# Antibody Fv variants against a 2'-5' RNA ligase superfamily protein

The target is a 2'-5' RNA ligase superfamily protein from Halobacteria.

Target sequence: MYSVNVPVPGRVRTLANGLYPDLVSFEHVREEHSCLLKRLGEADHVAQLQHRAHRALEGTPAVEARITGIEYFAEPPLGSAPVVYFAVESPGLESIHANLAETFDPVDDLEGDDYVPHVTLARGGDLETAKRLAGREIEPIRWTVSELEFWDGTEKLSVSRVTLE

Starting Fv, numbered sequentially along each chain: VH: EVQLVESGGGLVQPGRSLRLSCTASGFDVSKYFMDWVRQAPGKGLEWVAEIRTIVGEIHTEYAESVKGRFTISRDDSKSIVYLQMNSLRTEDTALYYCTRGLTNKYFPNEKYGMDVWGKGTTVTVSS VL: DIQMTQSPSSVSASVGDRVTITCRASQSVRSYFNWYQQKPGKAPKLLIYKYFKLHSGVPSRFSGSGSGTDFTLTISSLQPEDFASYFCQQTKLHPLTFGGGTKVEME

Predicted starting complex, target first:
């Protein structure tokens, strides 16, 4: 499974790591953090998929993004529930997503008009614990997204990067 | 066609009760945030109550001015949302709208706005 | 409770004018912010949700911007059908709250 991801700055990773004592009871606590921008699917020819993604992103300006709070998904489409995440606010990322969705079919219920940018922290745990975390105030973190990653979800590695203008 | 139709309004004396009904068509009320919003003549909009389902559980919320007097409920099989209004006061006089909240299937706390409104039903509380 | 303060309370404008309406929340509402249009005798209609996203069928002359506590609705070139009242709303916390409204009327 390939995707285009938004790398998060070290400040976001530091904030996420600081929450570990509050997340420890969850089945899965993320140690690496990113924001998924668009799922691209599988490919027989990765180079073709990568080329299509790079062309679709041609001329795309750098955009602003913010971490503004902790939220939760009660019933994710796949995997353990609930999911606790940082809410990401970025009209720019939502615009980039929409443009990518013109080239790559949007995943029903998760992409297109339903796309919600976020950074997963943990999943599989007590719903009331997730609700309590979501009520917690955090200091917002703001950054410029100037680079995206073409991501190989199977090998867990960045295949290439796309610099935004 | 997605539609909300309110009924049950009328003229009542202070201290009496009314039950408003909101009949929904074209969608499943249990999948959305359903709210009552009222508007006094020539005034702004005031949120009154909300009902929603999160992970199979029904949640309700009320404005402080109506808490303890009003009860929101729904009958999913009939696609009706109710507002039971007890101990009515003159300041409850308003046009009452039923609303549907734009939502996301997997993000139950993502409430985006009220995308469907009924035409409203008038409640007048006067001695 | 989150108070929503709209300004101006009214504006007189002509067809073709650029109209700007602002709304301030007493605390951050993040992206849980919406704009509505209401014509006399009619129910409100959703214009913009998530502070910047146009609802289906809303003309592109309407736009929304802002962040956190300060939000702006812009009508780039006012049309005859745009004379109406406009309300902001936050949906982050209960009680849900609306601004006091802005009446856009013909000069």
């Amino acid at each position: 499974m390939y995707s285009v991801n938004v790398p998060v700055p070290g400040r976001v990773r530091t904030l996420a790591n600081g929450l570990y004592p509050d997340l420890v009871s969850f089945e899965h606590v993320r140690e690496e953090h990113s924001c998924l921008l668009k799922r691209l699917g599988e490919a027989d020819h990765v180079a073709q998929l990568q080329h299509r993604a790079h062309r679709a992103l041609e001329g795309t300006p750098a955009v602003e993004a913010r971490i503004t709070g902790i939220e939760y998904f009660a019933e994710p489409p796949l995997g353990s529930a609930p999911v606790v995440y940082f809410a990401v606010e970025s009209p720019g990322l939502e615009s980039i997503h929409a443009n990518l969705a013109e080239t790559f079919d949007p995943v029903d219920d998760l992409e297109g008009d339903d796309y919600v940018p976020h950074v997963t922290l943990a999943r599989g745990g007590d719903l009331e614990t997730a609700k309590r975390l979501a009520g917690r105030e955090i200091e917002p973190i703001r950054w410029t997204v100037s680079e995206l990653e073409f991501w190989d979800g199977t090998e867990k590695l960045s295949v290439s990067r796309v610099t935004l203008e | 066609e997605v539609q909300l139709v309110e009924s049950g309004g009328g003229l009542v004396q202070p201290g009496r009760s009314l039950r408003l009904s909101c009949t929904a068509s074209g969608f499943d009320v249990s999948k959305y945030f359903m709210d009552w919003v009222r508007q006094a003549p020539g005034k702004g909009l005031e949120w009154v109550a909300e009902i929603r389902t999160i992970v199979g559980e029904i949640h309700t919320e009320y404005a402080e001015s109506v808490k303890g007097r009003f009860t929101i409920s729904r009958d999913d099989s009939k696609s009706i949302v109710y507002l039971q209004m007890n101990s009515l006061r003159t300041e409850d006089t308003a046009l009452y709208y039923c609303t549907r909240g734009l939502t996301n299937k997997y993000f139950p706390n993502e409430k985006y706005g009220m995308d469907v409104w009924g035409k409203g039903t008038t409640v007048t509380v006067s001695s | 409770d989150i108070q929503m303060t709209q300004s101006p309370s009214s504006v007189s404008a002509s067809v073709g004018d650029r109209v700007t309406i602002t709304c301030r929340a007493s605390q951050s509402v993040r992206s849980y912010f919406n704009w509505y249009q209401q014509k006399p005798g009619k129910a409100p209609k959703l214009l913009i949700y998530k502070y910047f996203k146009l609802h289906s069928g809303v003309p592109s002359r309407f736009s929304g911007s802002g962040s956190g506590t300060d939000f702006t609705l812009t009508i780039s070139s006012l049309q005859p059908e745009d004379f109406a009242s406009y309300f902001c709303q936050q949906t982050k916390l209960h009680p849900l709250t609306f601004g006091g409204g802005t009446k856009v009327e013909m000069e």

All complexes here are computed models, so every binding outcome is predicted rather than measured.

## The VH CDR3 loop and the VL contacts

Q: VH Asn104 hydrogen-bonds to the backbone of target Asp114, and VL Lys50 forms a salt bridge with target Glu94. Does mutating VH asparagine 104 to aspartate and VL lysine 50 to valine make a weaker or stronger partner?

A: Weaker, the prediction says, and no reliable complex emerges. Both mutations remove net positive charge near acidic target residues, so either could be responsible.

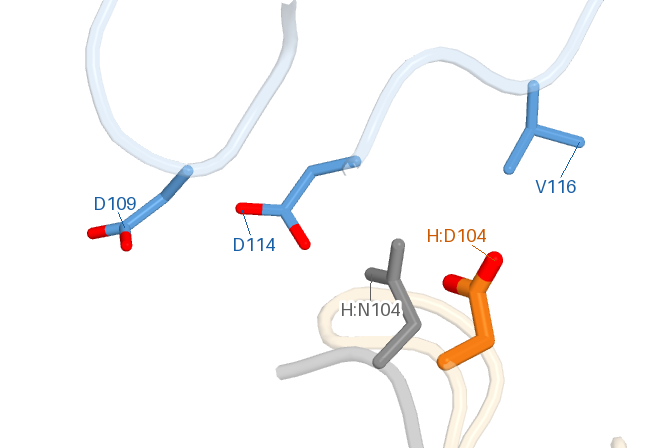
VH asparagine 104 to aspartate, overlaid on the parent's pose near target Asp109, Asp114 and Val116, with the old side chain gray, the new orange and the target blue. Throughout, dashed lines are the polar contacts of just the one model drawn; the text follows the consensus of the predictions, so the two can differ.

Q: VH Lys105 pairs with target Asp109, while VL Arg30 pairs with target Glu71 and rests against Thr68. Would you expect VH lysine 105 to tyrosine plus VL arginine 30 to asparagine to loosen the binder's hold?

A: Yes, the predicted hold loosens. The variant's placement is uncertain, but giving up salt bridges on both chains is a plausible cause.

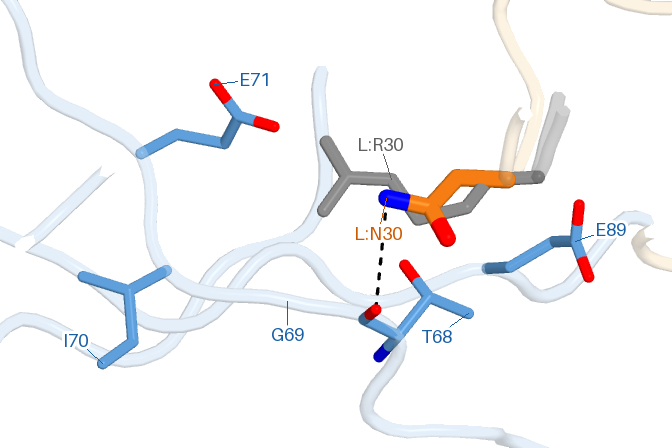
VL arginine 30 to asparagine, near target Thr68 and Glu71.

Q: VH Tyr106 lies against target Pro77, Asp109 and Leu110, and VL Tyr32 hydrogen-bonds to target Glu71. True or false: VH tyrosine 106 to valine with VL tyrosine 32 to threonine would outperform the parent sequence.

A: False, it is predicted to underperform, with no dependable binding geometry. The shorter side chains probably cannot reach as far as the rings.

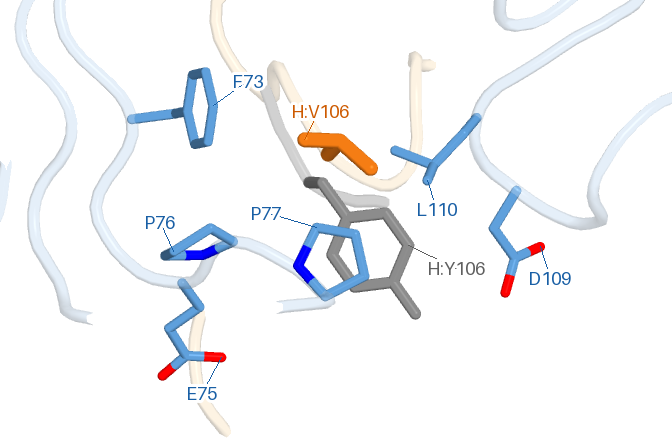
VH tyrosine 106 to valine, near target Pro77, Asp109 and Leu110.

Q: VH Phe107 contacts target Phe73, Tyr85 and Val116, and VL Arg30 meets target Thr68 and Glu71. Is the variant with VH phenylalanine 107 to leucine and VL arginine 30 to glutamine a weaker or stronger partner?

A: Weaker, by prediction. It cannot be placed reliably, and the effects of losing the ring and losing the charge cannot be separated.

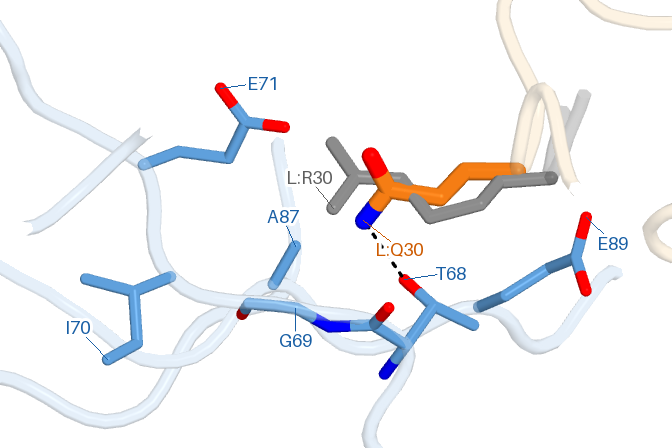
VL arginine 30 to glutamine, near target Thr68 and Glu71.

Q: Would you expect VH phenylalanine 107 to alanine alone, which removes the ring from target Phe73, Tyr85 and Val116, to loosen the hold?

A: No, the modelled hold tightens, and the mutation joins the parent sequence. VH Ala107 only grazes target Tyr72, but neighbouring VH Tyr106 gains backbone-to-backbone hydrogen bonds with target Ala74 and Glu75. A bulky ring may keep the loop from settling against this stretch.

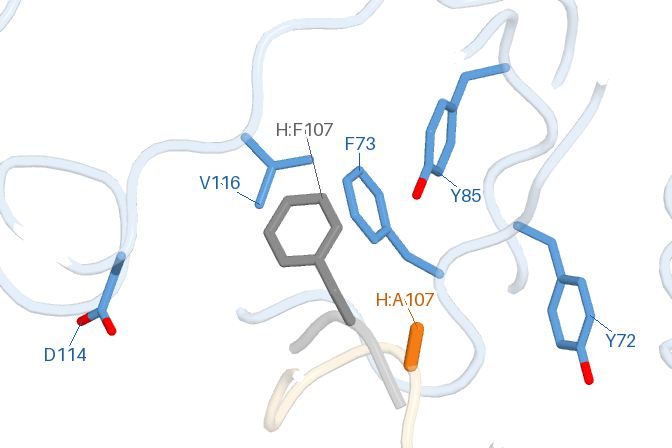
VH phenylalanine 107 to alanine, near target Tyr72, Phe73, Tyr85 and Val116.

## VL CDR1 and CDR2

Q: VL Tyr32 hydrogen-bonds to target Glu71, and VL Phe52 covers target Pro91 and Glu94. True or false: VL tyrosine 32 to histidine with VL phenylalanine 52 to valine would outperform the parent sequence.

A: False, it is predicted to fall far short and has no trustworthy pose. Histidine may miss the glutamate, valine may cover too little of the helix, or both.

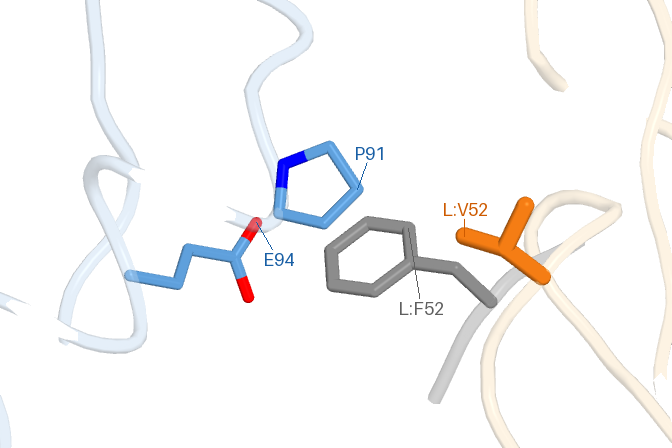
VL phenylalanine 52 to valine, near target Pro91 and Glu94.

Q: VL Arg30 now lies along target Thr68 and Gly69 while pairing with Glu71. Does VL arginine 30 to threonine make a weaker or stronger partner?

A: Far weaker in the prediction, with no convincing complex. This single mutation suggests that the position needs arginine's charge, its reach or both.

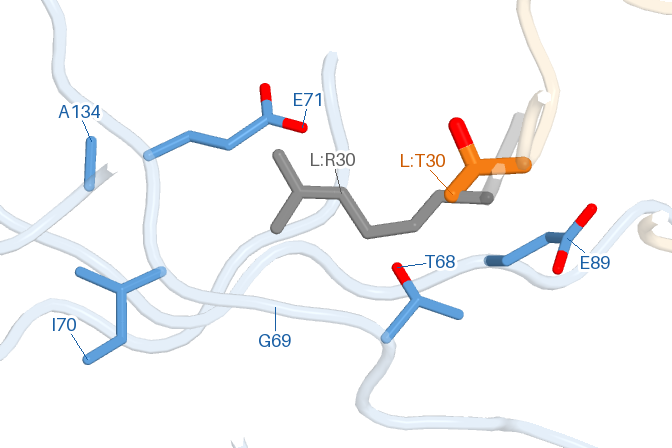
VL arginine 30 to threonine, near target Thr68, Gly69 and Glu71.

Q: VL tyrosine 32 to alanine removes the hydroxyl bonded to target Glu71, and VL phenylalanine 52 to threonine removes the ring on target Pro91 and Glu94. Would you expect the pair to loosen the hold?

A: Yes, the computed hold loosens greatly, and the pose is unresolved. At least one of these aromatic residues seems important, though neither is tested alone.

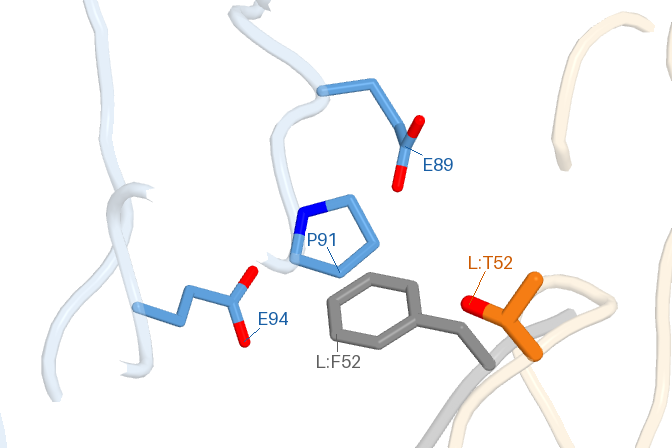
VL phenylalanine 52 to threonine, near target Glu89, Pro91 and Glu94.

Q: True or false: VL arginine 30 to lysine, at the position touching target Thr68, Gly69 and Glu71, would outperform the parent sequence.

A: False, predicted binding is far poorer, and no reliable pose results. Positive charge alone is apparently insufficient. Arginine's flat guanidinium group can donate hydrogen bonds over a wider span than lysine's amine.

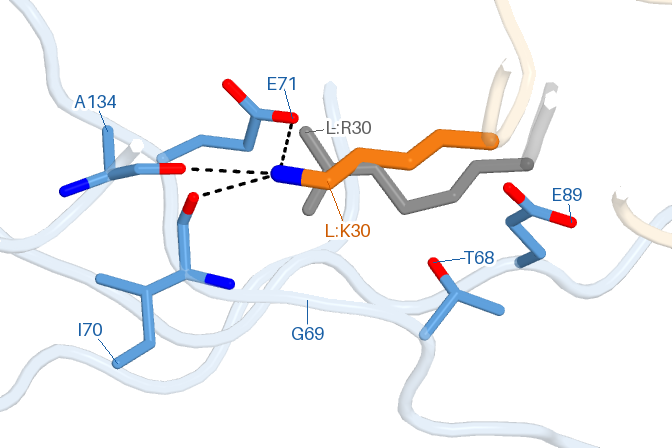
VL arginine 30 to lysine, near target Thr68, Gly69 and Glu71.

## Around the target strand at Glu71

Q: VH Glu110 sits close to the like charge of target Glu71. Is the VH glutamate 110 to glutamine variant a weaker or stronger partner?

A: Far stronger, the model indicates, and it becomes the parent sequence. VH Gln110 hydrogen-bonds to target Tyr85 and the Tyr72 backbone. VH Pro108 now touches target Glu75, and VL Arg30 gains hydrogen bonds to the target backbone at Ile70 and Ala134. Relieving the repulsion probably lets both chains seat more closely.

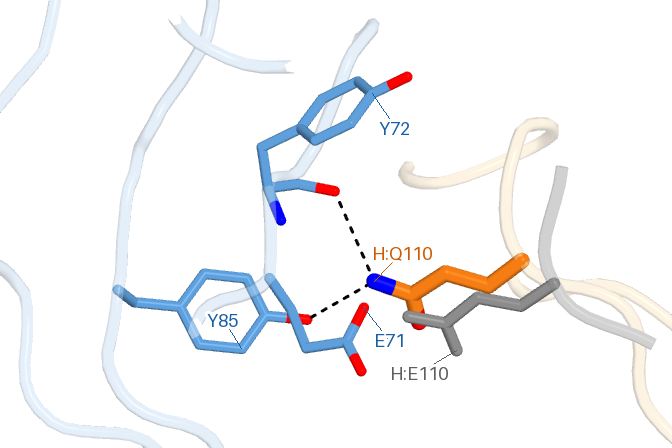
VH glutamate 110 to glutamine, near target Glu71, Tyr72 and Tyr85.

Q: VH Ala107 now rests on target Phe73. Would you expect VH alanine 107 to valine to loosen the hold?

A: Yes, it loosens in the model. Valine still touches Phe73, but VH Tyr106 loses its backbone bonds to target Ala74 and Glu75, and VH Pro108 leaves Glu75. As with phenylalanine, extra bulk seems to cost the neighbours their contacts.

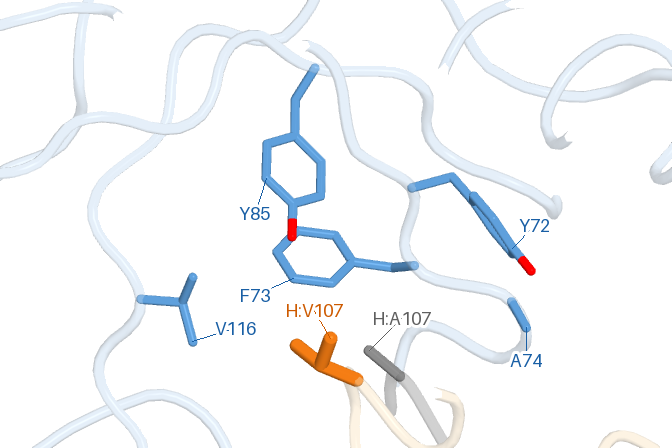
VH alanine 107 to valine, near target Phe73 and Ala74.

Q: VL Arg30 now touches target Gly69, pairs with Glu71 and hydrogen-bonds to the backbones of Ile70, Ala134 and Arg136. True or false: in this setting, VL arginine 30 to lysine would outperform the parent sequence.

A: False, it is expected to underperform. Lysine keeps the Glu71 bridge and Ile70 bond but misses Ala134 and Arg136, which likely explains part of the loss. VH contacts also shift, with Tyr106 trading target Ala74 and Asp109 for Phe73 and Val116.

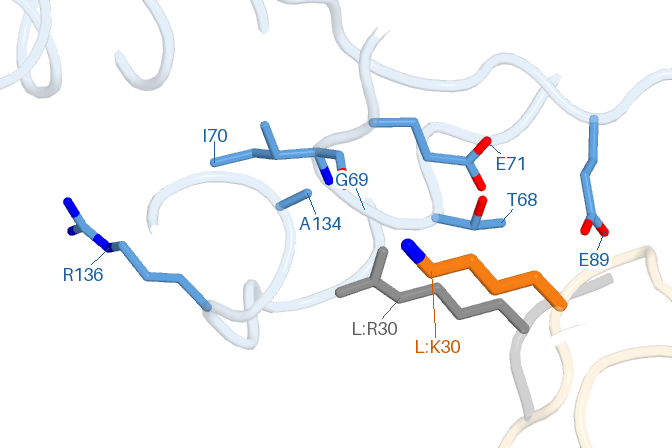
VL arginine 30 to lysine, near target Ile70, Glu71, Ala134 and Arg136.

Q: VH Gln110 hydrogen-bonds to target Tyr85 and the Tyr72 backbone. Does VH glutamine 110 to histidine make a weaker or stronger partner?

A: Apparently neither, as predicted binding is about the same, and glutamine stays. Histidine keeps the Tyr85 bond and exchanges the Tyr72 bond for contact with target Phe73, seemingly an even trade.

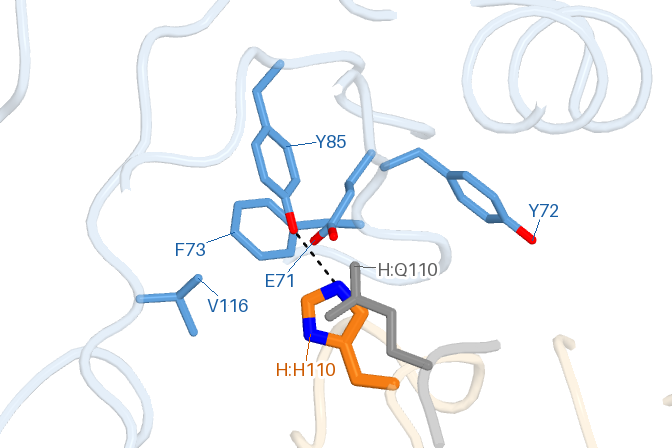
VH glutamine 110 to histidine, near target Tyr72, Phe73 and Tyr85.

## Acidic residues across the site

Q: VL Ser31 touches target Glu89, and VL Lys92 forms a salt bridge with target Glu137. Would you expect VL serine 31 to alanine plus VL lysine 92 to arginine to loosen the hold?

A: No, the predicted hold tightens, and both mutations are carried forward. VL Ala31 keeps the Glu89 contact and adds a hydrogen bond from its own backbone, while VL Arg92 preserves the bridge. Elsewhere, VH Val55, VH Tyr106 and VL Tyr51 gain contact with target Ala74, Phe73 and Pro91, respectively. The overall fit may improve, but neither mutation can be credited alone.

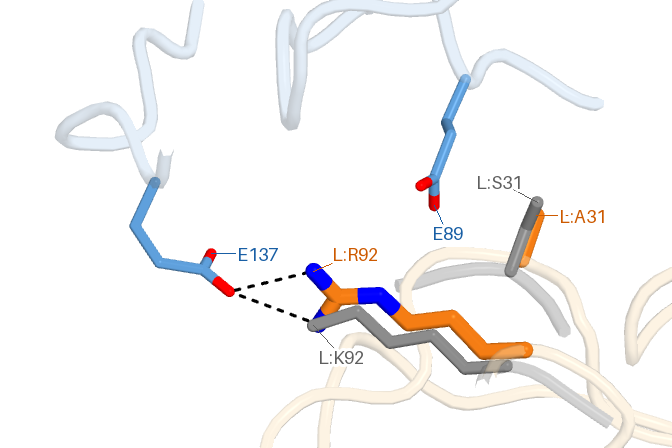
VL serine 31 to alanine and lysine 92 to arginine, near target Glu89 and Glu137.

Q: True or false: VH glutamine 110 to lysine, replacing the amide bonded to target Tyr72 and Tyr85, would outperform the parent sequence.

A: False, the two roughly tie in the prediction, so glutamine remains. Lysine keeps the Tyr72 backbone bond and forms a salt bridge with target Glu71, but loses the Tyr85 bond. Since glutamine, histidine and lysine fare alike, the main benefit here probably comes from removing the negative charge.

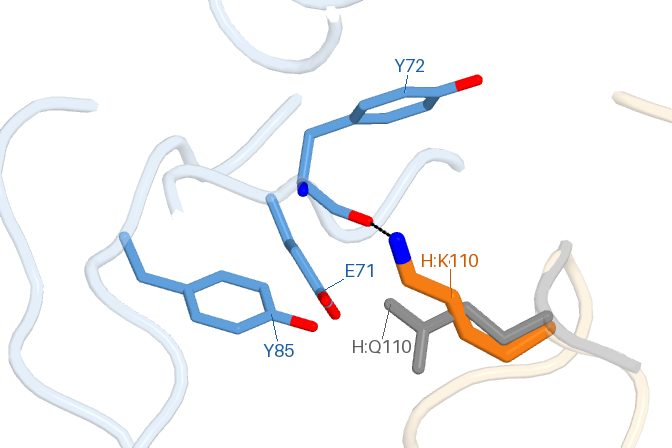
VH glutamine 110 to lysine, near target Glu71, Tyr72 and Tyr85.

Q: VH Asn104 leans on target Asp114 and hydrogen-bonds to its backbone. Is the VH asparagine 104 to threonine variant a weaker or stronger partner?

A: Neither, it appears from the model, and asparagine is retained. Threonine keeps the contact without the hydrogen bond, suggesting that this bond contributes little.

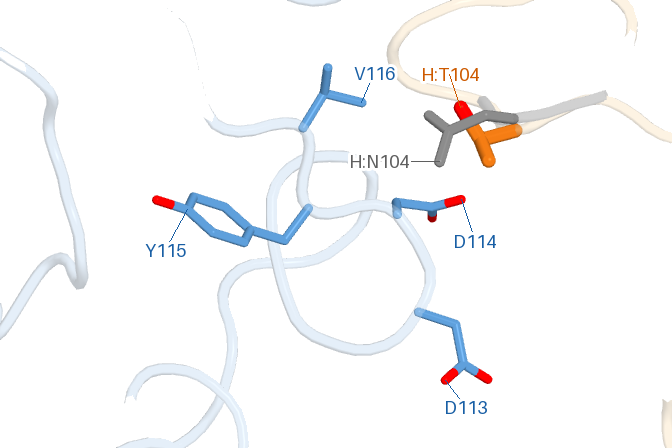
VH asparagine 104 to threonine, near target Asp113, Asp114 and Tyr115.

Q: VL Arg30 still engages target Gly69, Glu71 and the backbones of Ile70, Ala134 and Arg136. Would you expect VL arginine 30 to glutamate to loosen the hold?

A: Yes, the computed hold loosens sharply. Arginine's network gives way to a negative charge beside target Glu71, and repulsion likely compounds the loss. Farther away, VH Val55 leaves target Ala74, while VH Asn109 and VL Gly66 lose hydrogen bonds to target Tyr72 and Arg66, respectively.

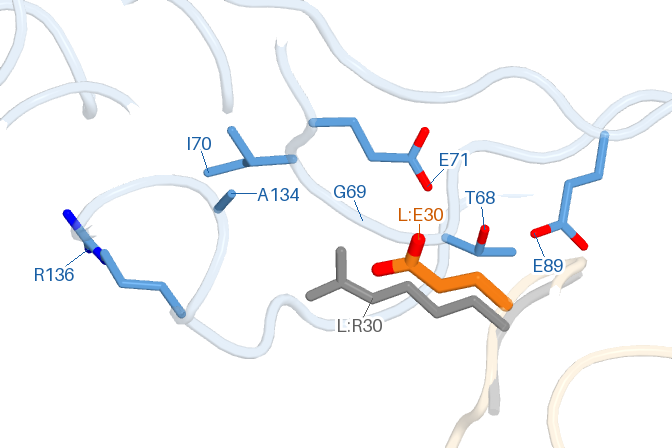
VL arginine 30 to glutamate, near target Glu71, Ala134 and Arg136.

## The whole interface

The best design combines VH phenylalanine 107 to alanine, VH glutamate 110 to glutamine, VL serine 31 to alanine and VL lysine 92 to arginine. It is predicted to bind far better than the start, with a confidently modelled interface.

Its sequence: VH: EVQLVESGGGLVQPGRSLRLSCTASGFDVSKYFMDWVRQAPGKGLEWVAEIRTIVGEIHTEYAESVKGRFTISRDDSKSIVYLQMNSLRTEDTALYYCTRGLTNKYAPNQKYGMDVWGKGTTVTVSS VL: DIQMTQSPSSVSASVGDRVTITCRASQSVRAYFNWYQQKPGKAPKLLIYKYFKLHSGVPSRFSGSGSGTDFTLTISSLQPEDFASYFCQQTRLHPLTFGGGTKVEME

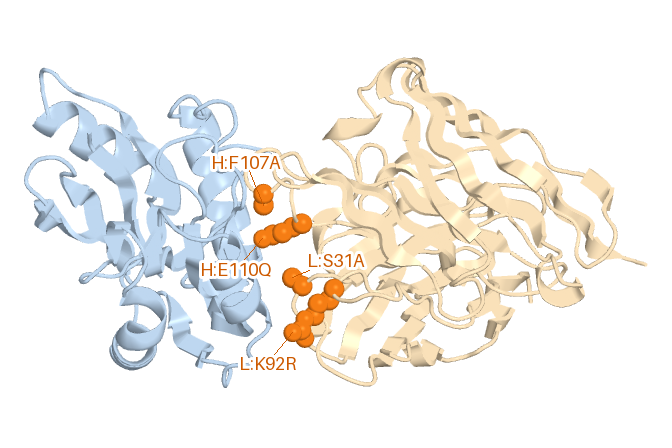
The final complex, with the target pale blue, the binder pale orange and side chains that differ from the start as orange spheres.

The predictions favor a binder that suits the target strand around Glu71. The clearest preference is arginine at VL 30, which pairs with that glutamate while bonding to the surrounding backbone. VH 110 does best with a polar, non-acidic side chain, whether glutamine, histidine or lysine. VH 107 favors alanine, apparently because it leaves the loop room to settle, and VH 104 accepts asparagine or threonine.

Paired mutations give less specific support for aromatic residues at VH 106, VL 32 and VL 52, for lysines at VH 105 and VL 50 facing target Asp109 and Glu94, and for VL Ala31 together with VL Arg92.

The models argue against an acidic side chain near target Glu71, extra bulk at VH 107, and replacing VL Arg30, even with lysine.